Mutating a helical minibinder against an HxlR-type protein

A lysine with a long, positively charged side chain stands among the largely nonpolar helical surfaces of this site. It belongs to the target, an HTH hxlR-type domain-containing protein from Actinomycetes. The binder is a 65-residue miniprotein that meets the site with two helices.

Target sequence: MGLVRDVLARVGDKWTVLVITTLGDGPLRFTALHERIAGVSQRMLSQTLRSLTRDGLITRTAYAEVPPRVEYELTPLGRSLSDTVTHVVRWVQAHQIEIVHNREVFDGAGSAAP

Starting binder: MSEKEKQLFATIIEMMIVLAKIVLALKAGDKEAYATNLRIFDELTKRAWELLREVEKEEAEAANQ

This is the structural model for those sequences.
């Protein structure tokens, strides 16, 4: 169950996925990320960016300007994850009807009632 | 596999599908789909964590027998 807990922690962190996919097009400042990811609070975005930095999925670069310009960018590992998410999204798009059908069969054949 | 494990697996699959819909809605600027699927994802996440705790409890009890 340790593996399932780890998977759920990753899949259940929607802000991580949205940050990773939003950075897919290049580096962005905090304010640009906050504007593009509707519904995320500044606190949650900050926590998400810290977590992604800790995991080595993004880097934070501060440029010596007045005021300092700070950007976030995918690392090679983060880009690999972004590409993986893209493949999953495309797979869902291509197979959504079959997934719905298979789920209906599963629910009819042996689903546990709550 | 226990019934709670089956339910957990099904819930995780639903979360992946809904997460993909959230990503697509954000890219498309579809605010209604984005908000709807965010709400569904939050509900599924709560259910998945509840199911995981139940499965872990069942496994701990089985290991002590």
């Amino acid at each position: 169950m340790g593996l399932v807990r780890d998977v759920l922690a990753r899949v259940g962190d929607k802000w991580t996925v949205l940050v990773i996919t939003t950075l897919g097009d290049g580096p962005l400042r905090f304010t640009a990320l906050h504007e593009r990811i509707a519904g995320v609070s500044q606190r949650m975005l900050s926590q998400t960016l810290r977590s992604l930095t800790r995991d080595g999925l993004i880097t934070r670069t501060a440029y010596a300007e007045v005021p300092p310009r700070v950007e976030y960018e995918l690392t090679p590992l983060g880009r690999s994850l972004s590409d993986t998410v893209t493949h999953v999204v495309r797979w869902v798009q291509a197979h959504q009807i079959e997934i719905v059908h298979n789920r209906e069969v599963f629910d009819g054949a042996g689903s546990a009632a709550p | 596999m226990s019934e709670k494990e089956k339910q957990l697996f099904a819930t995780i699959i639903e979360m992946m599908i809904v997460l993909a819909k959230i990503v697509l809605a954000l890219k498309a600027g579809d605010k209604e789909a984005y908000a709807t699927n965010l709400r569904i994802f939050d509900e599924l996440t709560k259910r998945a964590w509840e199911l995981l705790r139940e499965v872990e409890k069942e496994e701990a009890e089985a290991a002590n027998q």

All structures and outcomes here are computed rather than measured, and real binding may differ. Mutations are always in the binder, and each mutant is built on and compared with the working design, the best so far.

1. Q: Ile22, in the first helix, rests on target Leu18, while Thr45, in the second, grazes target Gly12. Does valine in place of Ile22, with asparagine in place of Thr45, improve predicted binding? A: Yes, and both mutations enter the working design. Valine keeps the Leu18 contact with less bulk, and asparagine brushes target Leu8 and Gly12. These small shifts neither explain the gain nor show which mutation earns it.

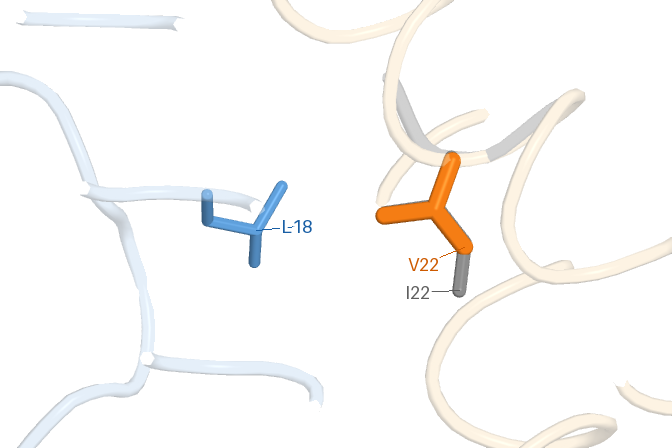
Valine in place of Ile22 beside target Leu18, with the old side chain gray, the new one orange and target residues blue. In every panel, a dashed line is a polar contact in that particular model; a bond that most other predictions lack is treated as absent in the text.

2. Q: Leu26 skims target Leu18, Thr22 and Arg36, and Phe41 lies against target Gly12 and Lys14. Is it worth trying valine in place of Leu26 and histidine in place of Phe41? A: Probably not; binding is predicted to fall. Valine only skims Leu18. Histidine keeps phenylalanine's partners and hydrogen-bonds to the backbone of target Val11, but that may not repay the use of a smaller, more polar ring.

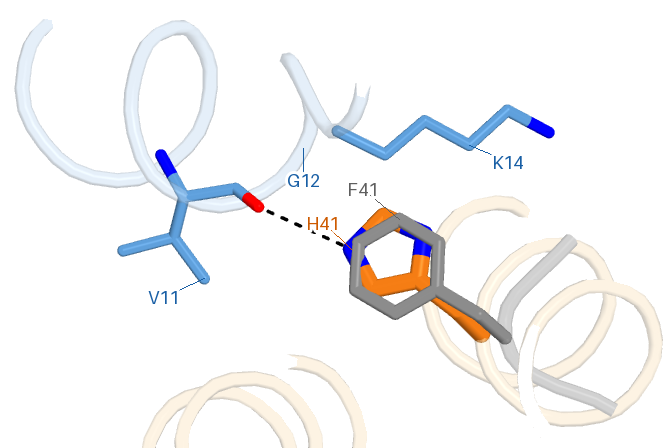
Histidine in place of Phe41, with target Val11, Gly12 and Lys14.

3. Q: Leu19 touches target Lys14 and Val17, and Leu38 meets the same lysine from the second helix. How would you describe the predicted impact of asparagine in place of Leu19 and tyrosine in place of Leu38? A: Strongly negative, most likely. Tyrosine hydrogen-bonds to Lys14 and reaches target Trp15, but asparagine retains only Val17. The stem of a lysine is hydrocarbon, so removing a leucine from it and burying a polar amide nearby is plausibly costly.

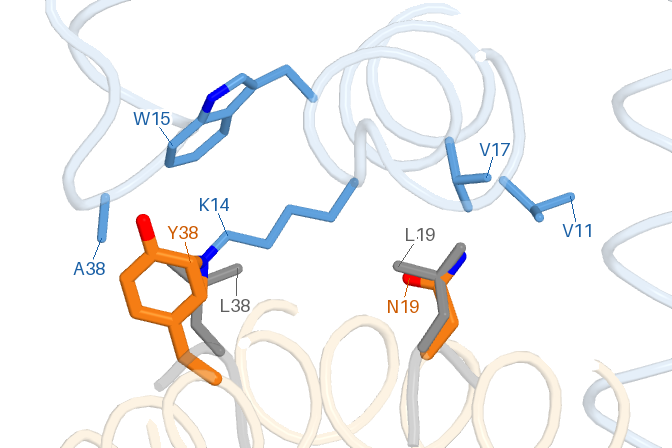
Tyrosine in place of Leu38 and asparagine in place of Leu19, with target Val11, Lys14, Trp15, Val17 and Ala38.

4. Q: Binder Leu8 grazes target Val4, and Phe41 covers target Gly12 and Lys14. Does predicted binding go up, down or stay flat with tyrosine in place of Leu8 and threonine in place of Phe41? A: Down. Tyrosine finds target Arg5, but threonine leaves Gly12 and scarcely reaches Lys14. Glycine has no side chain, so covering it probably takes a broad partner such as phenylalanine.

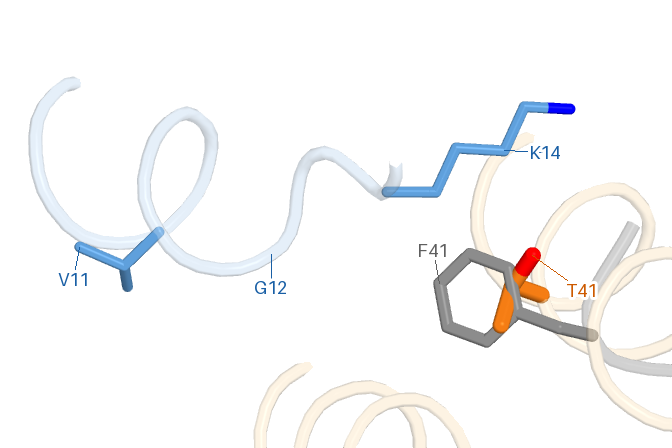
Threonine in place of Phe41, with target Val11, Gly12 and Lys14.

5. Q: Glu5 touches target Met1, while Glu14 has no lasting partner on the target. Does leucine in place of Glu5, with aspartate in place of Glu14, improve predicted binding? A: No, it is roughly neutral, and the working design stands. Neither new residue holds a steady contact, which suggests that the touch between Glu5 and the target's terminus is worth little.

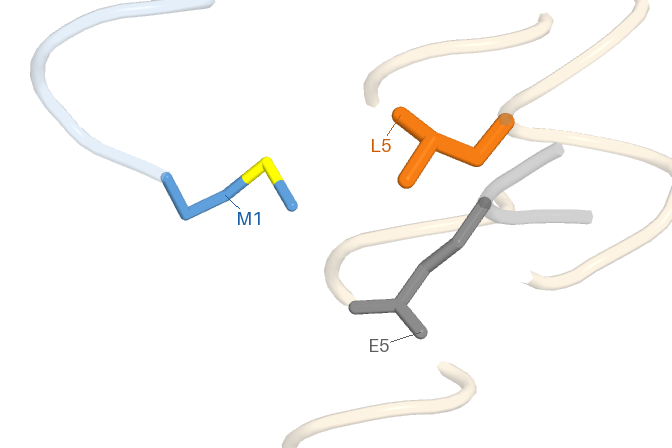
Leucine in place of Glu5, near target Met1.

6. Q: Glu5 still meets target Met1, and Met16 just brushes target Val11. Is it worth trying lysine in place of Glu5 and isoleucine in place of Met16? A: Probably, yes. A gain in binding is predicted, and both mutations are kept. Lysine only grazes Met1, whereas isoleucine settles against Val11. A branched, less flexible side chain may fit that valine better, although the charge reversal at position 5 could also contribute.

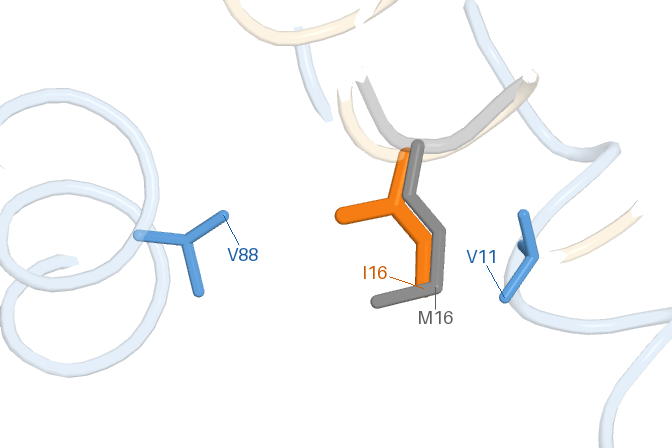
Isoleucine in place of Met16, with target Val11 and Val88.

7. Q: Tyr34 contacts target Leu18 and Ala38, hydrogen-bonding to the latter's backbone, and Trp49 spans target Arg5, Leu8 and Ala9. What is the predicted impact of phenylalanine in place of Tyr34 and isoleucine in place of Trp49? A: Very negative, most likely. Phenylalanine keeps the nonpolar contacts but has no hydroxyl for the hydrogen bond. Isoleucine, much smaller than tryptophan, merely grazes Leu8. Either loss could matter, as they affect opposite ends of the second helix's footprint.

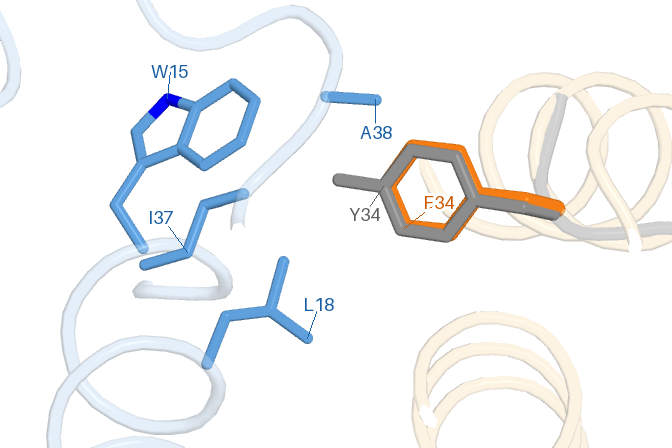
Phenylalanine in place of Tyr34, with target Trp15, Leu18, Ile37 and Ala38.

8. Q: Phe9 sits against target Val4, and Leu38 against target Lys14. Up, down or flat: what is predicted for tryptophan in place of Phe9 with arginine in place of Leu38? A: Flat, so neither is kept. Tryptophan adds target Val7, while arginine trades Lys14 for target Trp15 and a hydrogen bond to the backbone of target Ala38. Binder Leu52 and Val55 lose target Met1, so gains and losses may cancel.

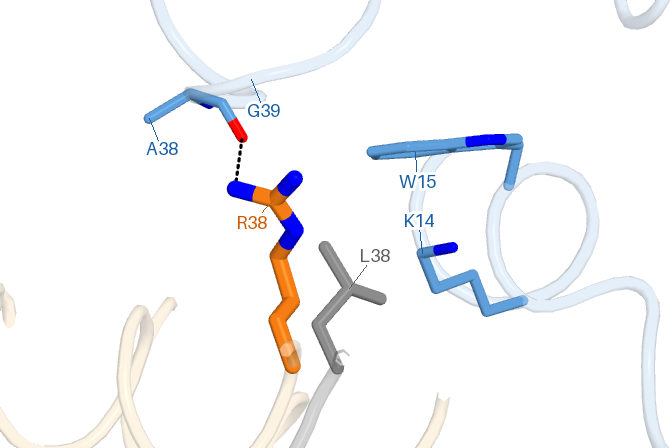
Arginine in place of Leu38, with target Lys14, Trp15, Ala38 and Gly39.

9. Q: Met15 nestles against target Leu8 and Val11, and Asn45 lightly touches target Leu8 and Gly12. Does lysine in place of Met15, with tyrosine in place of Asn45, improve predicted binding? A: No, it makes it much worse. Lysine hydrogen-bonds to the Gly12 backbone but abandons methionine's partners, and tyrosine makes no firmer contact than asparagine. Binder Ile16 also loses Val11, and Phe41 loses Gly12. A charge in this nonpolar patch is a likely cause, perhaps compounded by tyrosine's bulk.

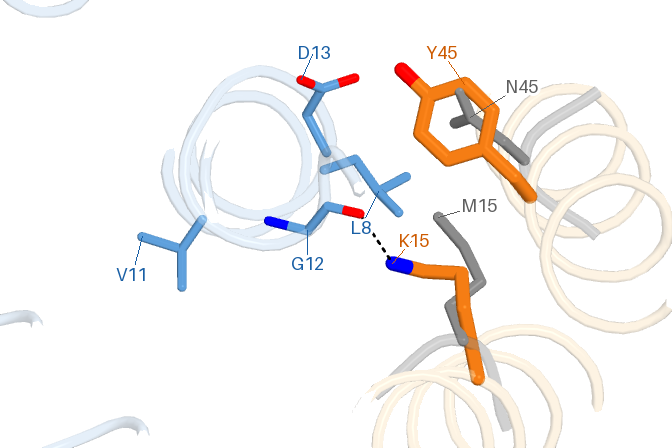
Lysine in place of Met15 and tyrosine in place of Asn45, with target Leu8, Val11, Gly12 and Asp13.

10. Q: Leu38 leans on target Lys14, and Glu59 now only skims target Met1. Is it worth trying phenylalanine in place of Leu38 and tyrosine in place of Glu59? A: Probably not; weaker binding is expected. Phenylalanine touches both Lys14 and target Trp15, and tyrosine lies against Met1, which binder Leu52 gives up. The contacts offer no clear reason for the decline.

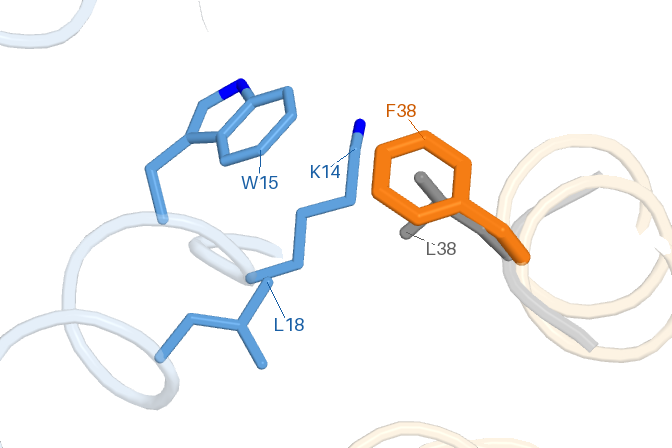
Phenylalanine in place of Leu38, with target Lys14, Trp15 and Leu18.

11. Q: Leu38 and Phe41 both flank target Lys14, with Phe41 also over target Gly12. How would you describe the predicted impact of tyrosine in place of Leu38 and alanine in place of Phe41? A: Negative, most likely. Tyrosine contacts Lys14 and target Trp15, but alanine has no steady partner, and binder Met15 and Ile16 slip off target Val11. Histidine, threonine and alanine at position 41 have each accompanied a decline, suggesting that the full phenyl ring matters.

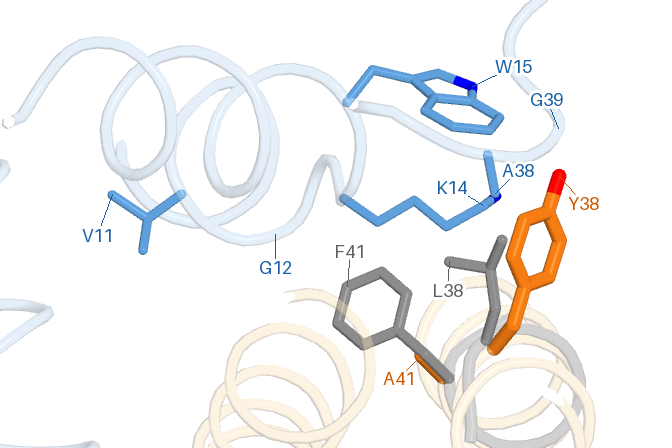
Tyrosine in place of Leu38 and alanine in place of Phe41, with target Val11, Gly12, Lys14, Trp15, Ala38 and Gly39.

12. Q: In the first helix, Glu14 lacks a steady target contact and Lys21 grazes target Gln96. Up, down or flat: what is predicted for aspartate in place of Glu14 with asparagine in place of Lys21? A: Up, and both join the working design. Aspartate forms a salt bridge with target Arg103, and asparagine hydrogen-bonds to Gln96. Short polar side chains may pair well here because they have little flexibility to lose. The same aspartate found no partner in mutant 5, so its bridge seems to depend on context.

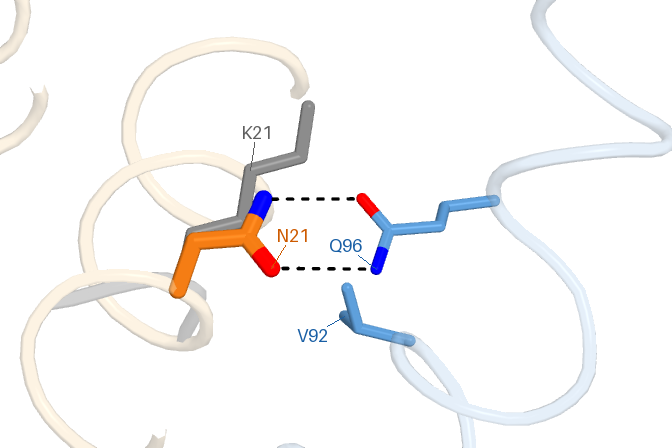
Asparagine in place of Lys21, with target Val92 and Gln96.

13. Q: Asn21 hydrogen-bonds to target Gln96, and Trp49 covers target Arg5, Leu8 and Ala9. Does lysine in place of Asn21, with leucine in place of Trp49, improve predicted binding? A: No, it makes it worse. The restored lysine only grazes Gln96, and leucine holds Leu8 alone. Both the lost hydrogen bond and the reduced coverage may contribute.

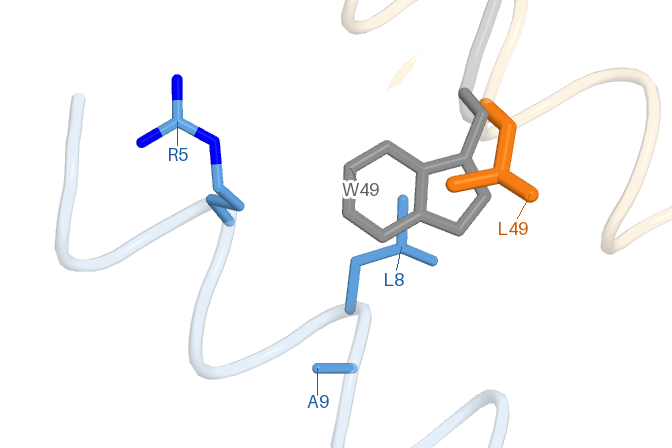
Leucine in place of Trp49, with target Arg5, Leu8 and Ala9.

14. Q: Late in the second helix, Ala48 touches target Leu8 and Glu56 forms a salt bridge with target Arg5. Is it worth trying histidine in place of Ala48 and aspartate in place of Glu56? A: Probably not; a drop in binding is predicted. Neither keeps a steady contact, and binder Trp49 loses Arg5 while Met15 loses Leu8. Aspartate is probably too short for this bridge, and histidine may be too large for alanine's space.

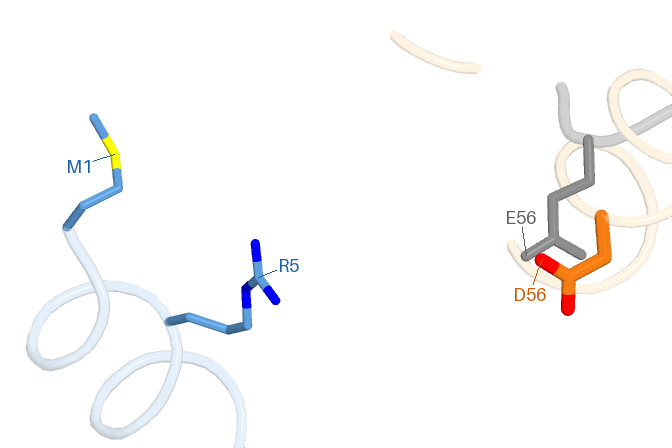
Aspartate in place of Glu56, with target Met1 and Arg5.

15. Q: Ile17 rests on target Val92, and Trp49 on target Arg5, Leu8 and Ala9. What is the predicted impact of valine in place of Ile17 and leucine in place of Trp49? A: Negative, most likely. Valine preserves the Val92 contact, while leucine again gives up Arg5 and Ala9. Every mutant lacking Trp49 has fared worse, which points to the value of its broad ring, though it is never changed alone.

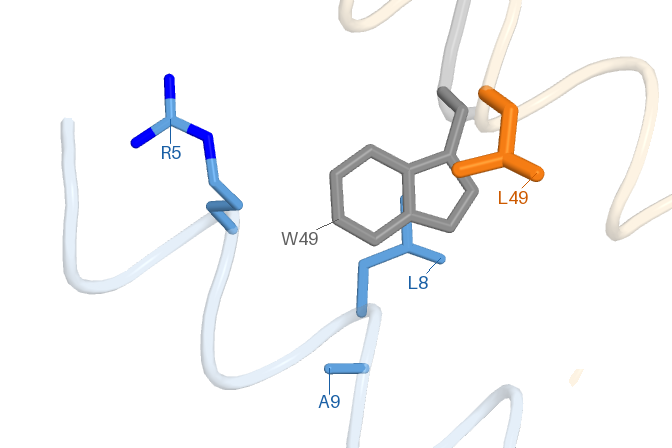
Leucine in place of Trp49, with target Arg5, Leu8 and Ala9.

16. Q: Ile16 meets target Val11, and Leu26 now lies against target Ile37. Up, down or flat: what is predicted for leucine in place of Ile16 with tryptophan in place of Leu26? A: Sharply down. Leucine keeps Val11. Tryptophan leaves Ile37 for target Leu18, Thr21 and Thr22 and hydrogen-bonds to the backbone of target Arg36, but binder Val23 loses Thr21. The large ring may crowd its neighbours, though the contacts alone do not explain so steep a fall.

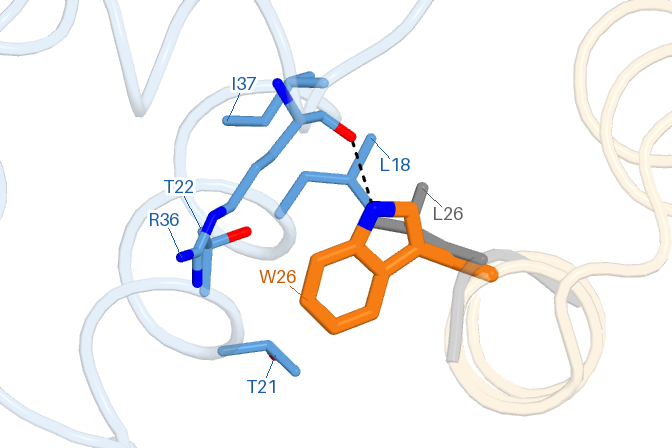
Tryptophan in place of Leu26, with target Leu18, Thr21, Thr22, Arg36 and Ile37.

17. Q: Phe9 contacts target Val4, and Ala20 tucks against target Val89 and Val92. Does tryptophan in place of Phe9, with valine in place of Ala20, improve predicted binding? A: No, it makes it worse. Tryptophan again adds target Val7, and valine keeps alanine's partners, but binder Val23 loses Val89 and Tyr34 loses target Leu18. Since the same tryptophan appears in neutral mutant 8, suspicion falls on valine, which may wedge the helices away from the target.

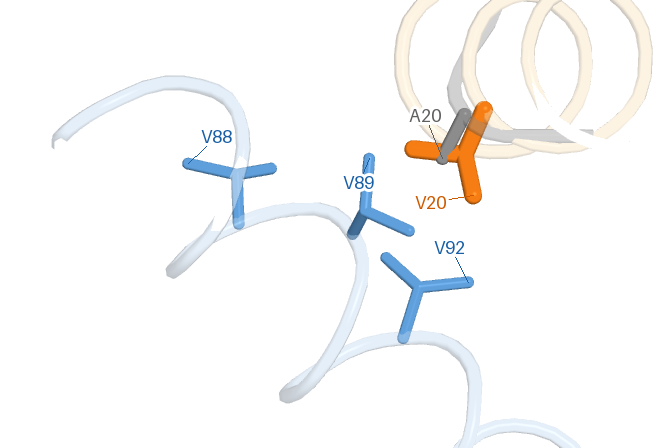
Valine in place of Ala20, with target Val88, Val89 and Val92.

The best design overall is mutant 12, which carries Lys5, Asp14, Ile16, Asn21, Val22 and Asn45. It is predicted to bind far better than the starting design, and its interface is modelled with confidence.

Final binder: MSEKKKQLFATIIDMIIVLANVVLALKAGDKEAYATNLRIFDELNKRAWELLREVEKEEAEAANQ

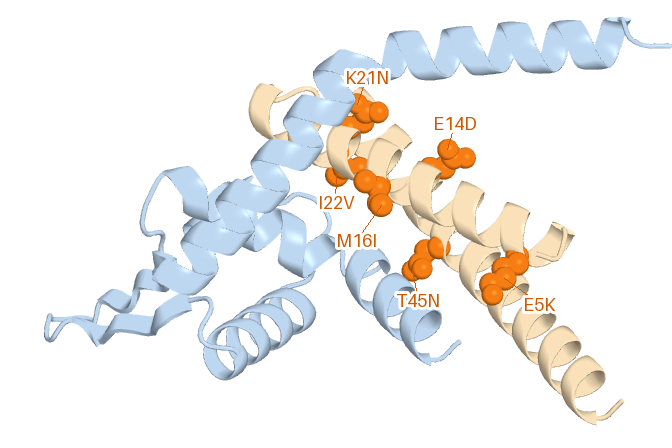
The final complex, with the target pale blue, the binder pale orange and side chains that differ from the start as orange spheres.

Because the mutations come in pairs, preferences at single positions remain inferences. On the binder's first helix, the predictions favor a closely fitted nonpolar face: Met15 and Ile16 at target Val11, Leu19 at target Lys14 and Val17, Val22 at target Leu18, and a small Ala20 against target Val89 and Val92. Beside that face, they favor short polar partners, Asp14 for target Arg103 and Asn21 for target Gln96.

On the second helix, they favor aromatic coverage: Tyr34 with its hydroxyl at the backbone of target Ala38, Phe41 over target Gly12 and Lys14, and Trp49 across target Arg5, Leu8 and Ala9. Acidic Glu56 reaches target Arg5, while Asp42, never varied, pairs with target Lys14.

The predictions argue against polar or charged residues at binder positions 15 and 19, smaller ones at 41, 49 and 56, and added bulk at 20, 26 and 48. Aromatic rings at 38 reach target Trp15 but appear only in mutants that fare worse. On this target, an extra contact or hydrogen bond seems to be a poor trade when it disturbs the existing nonpolar fit.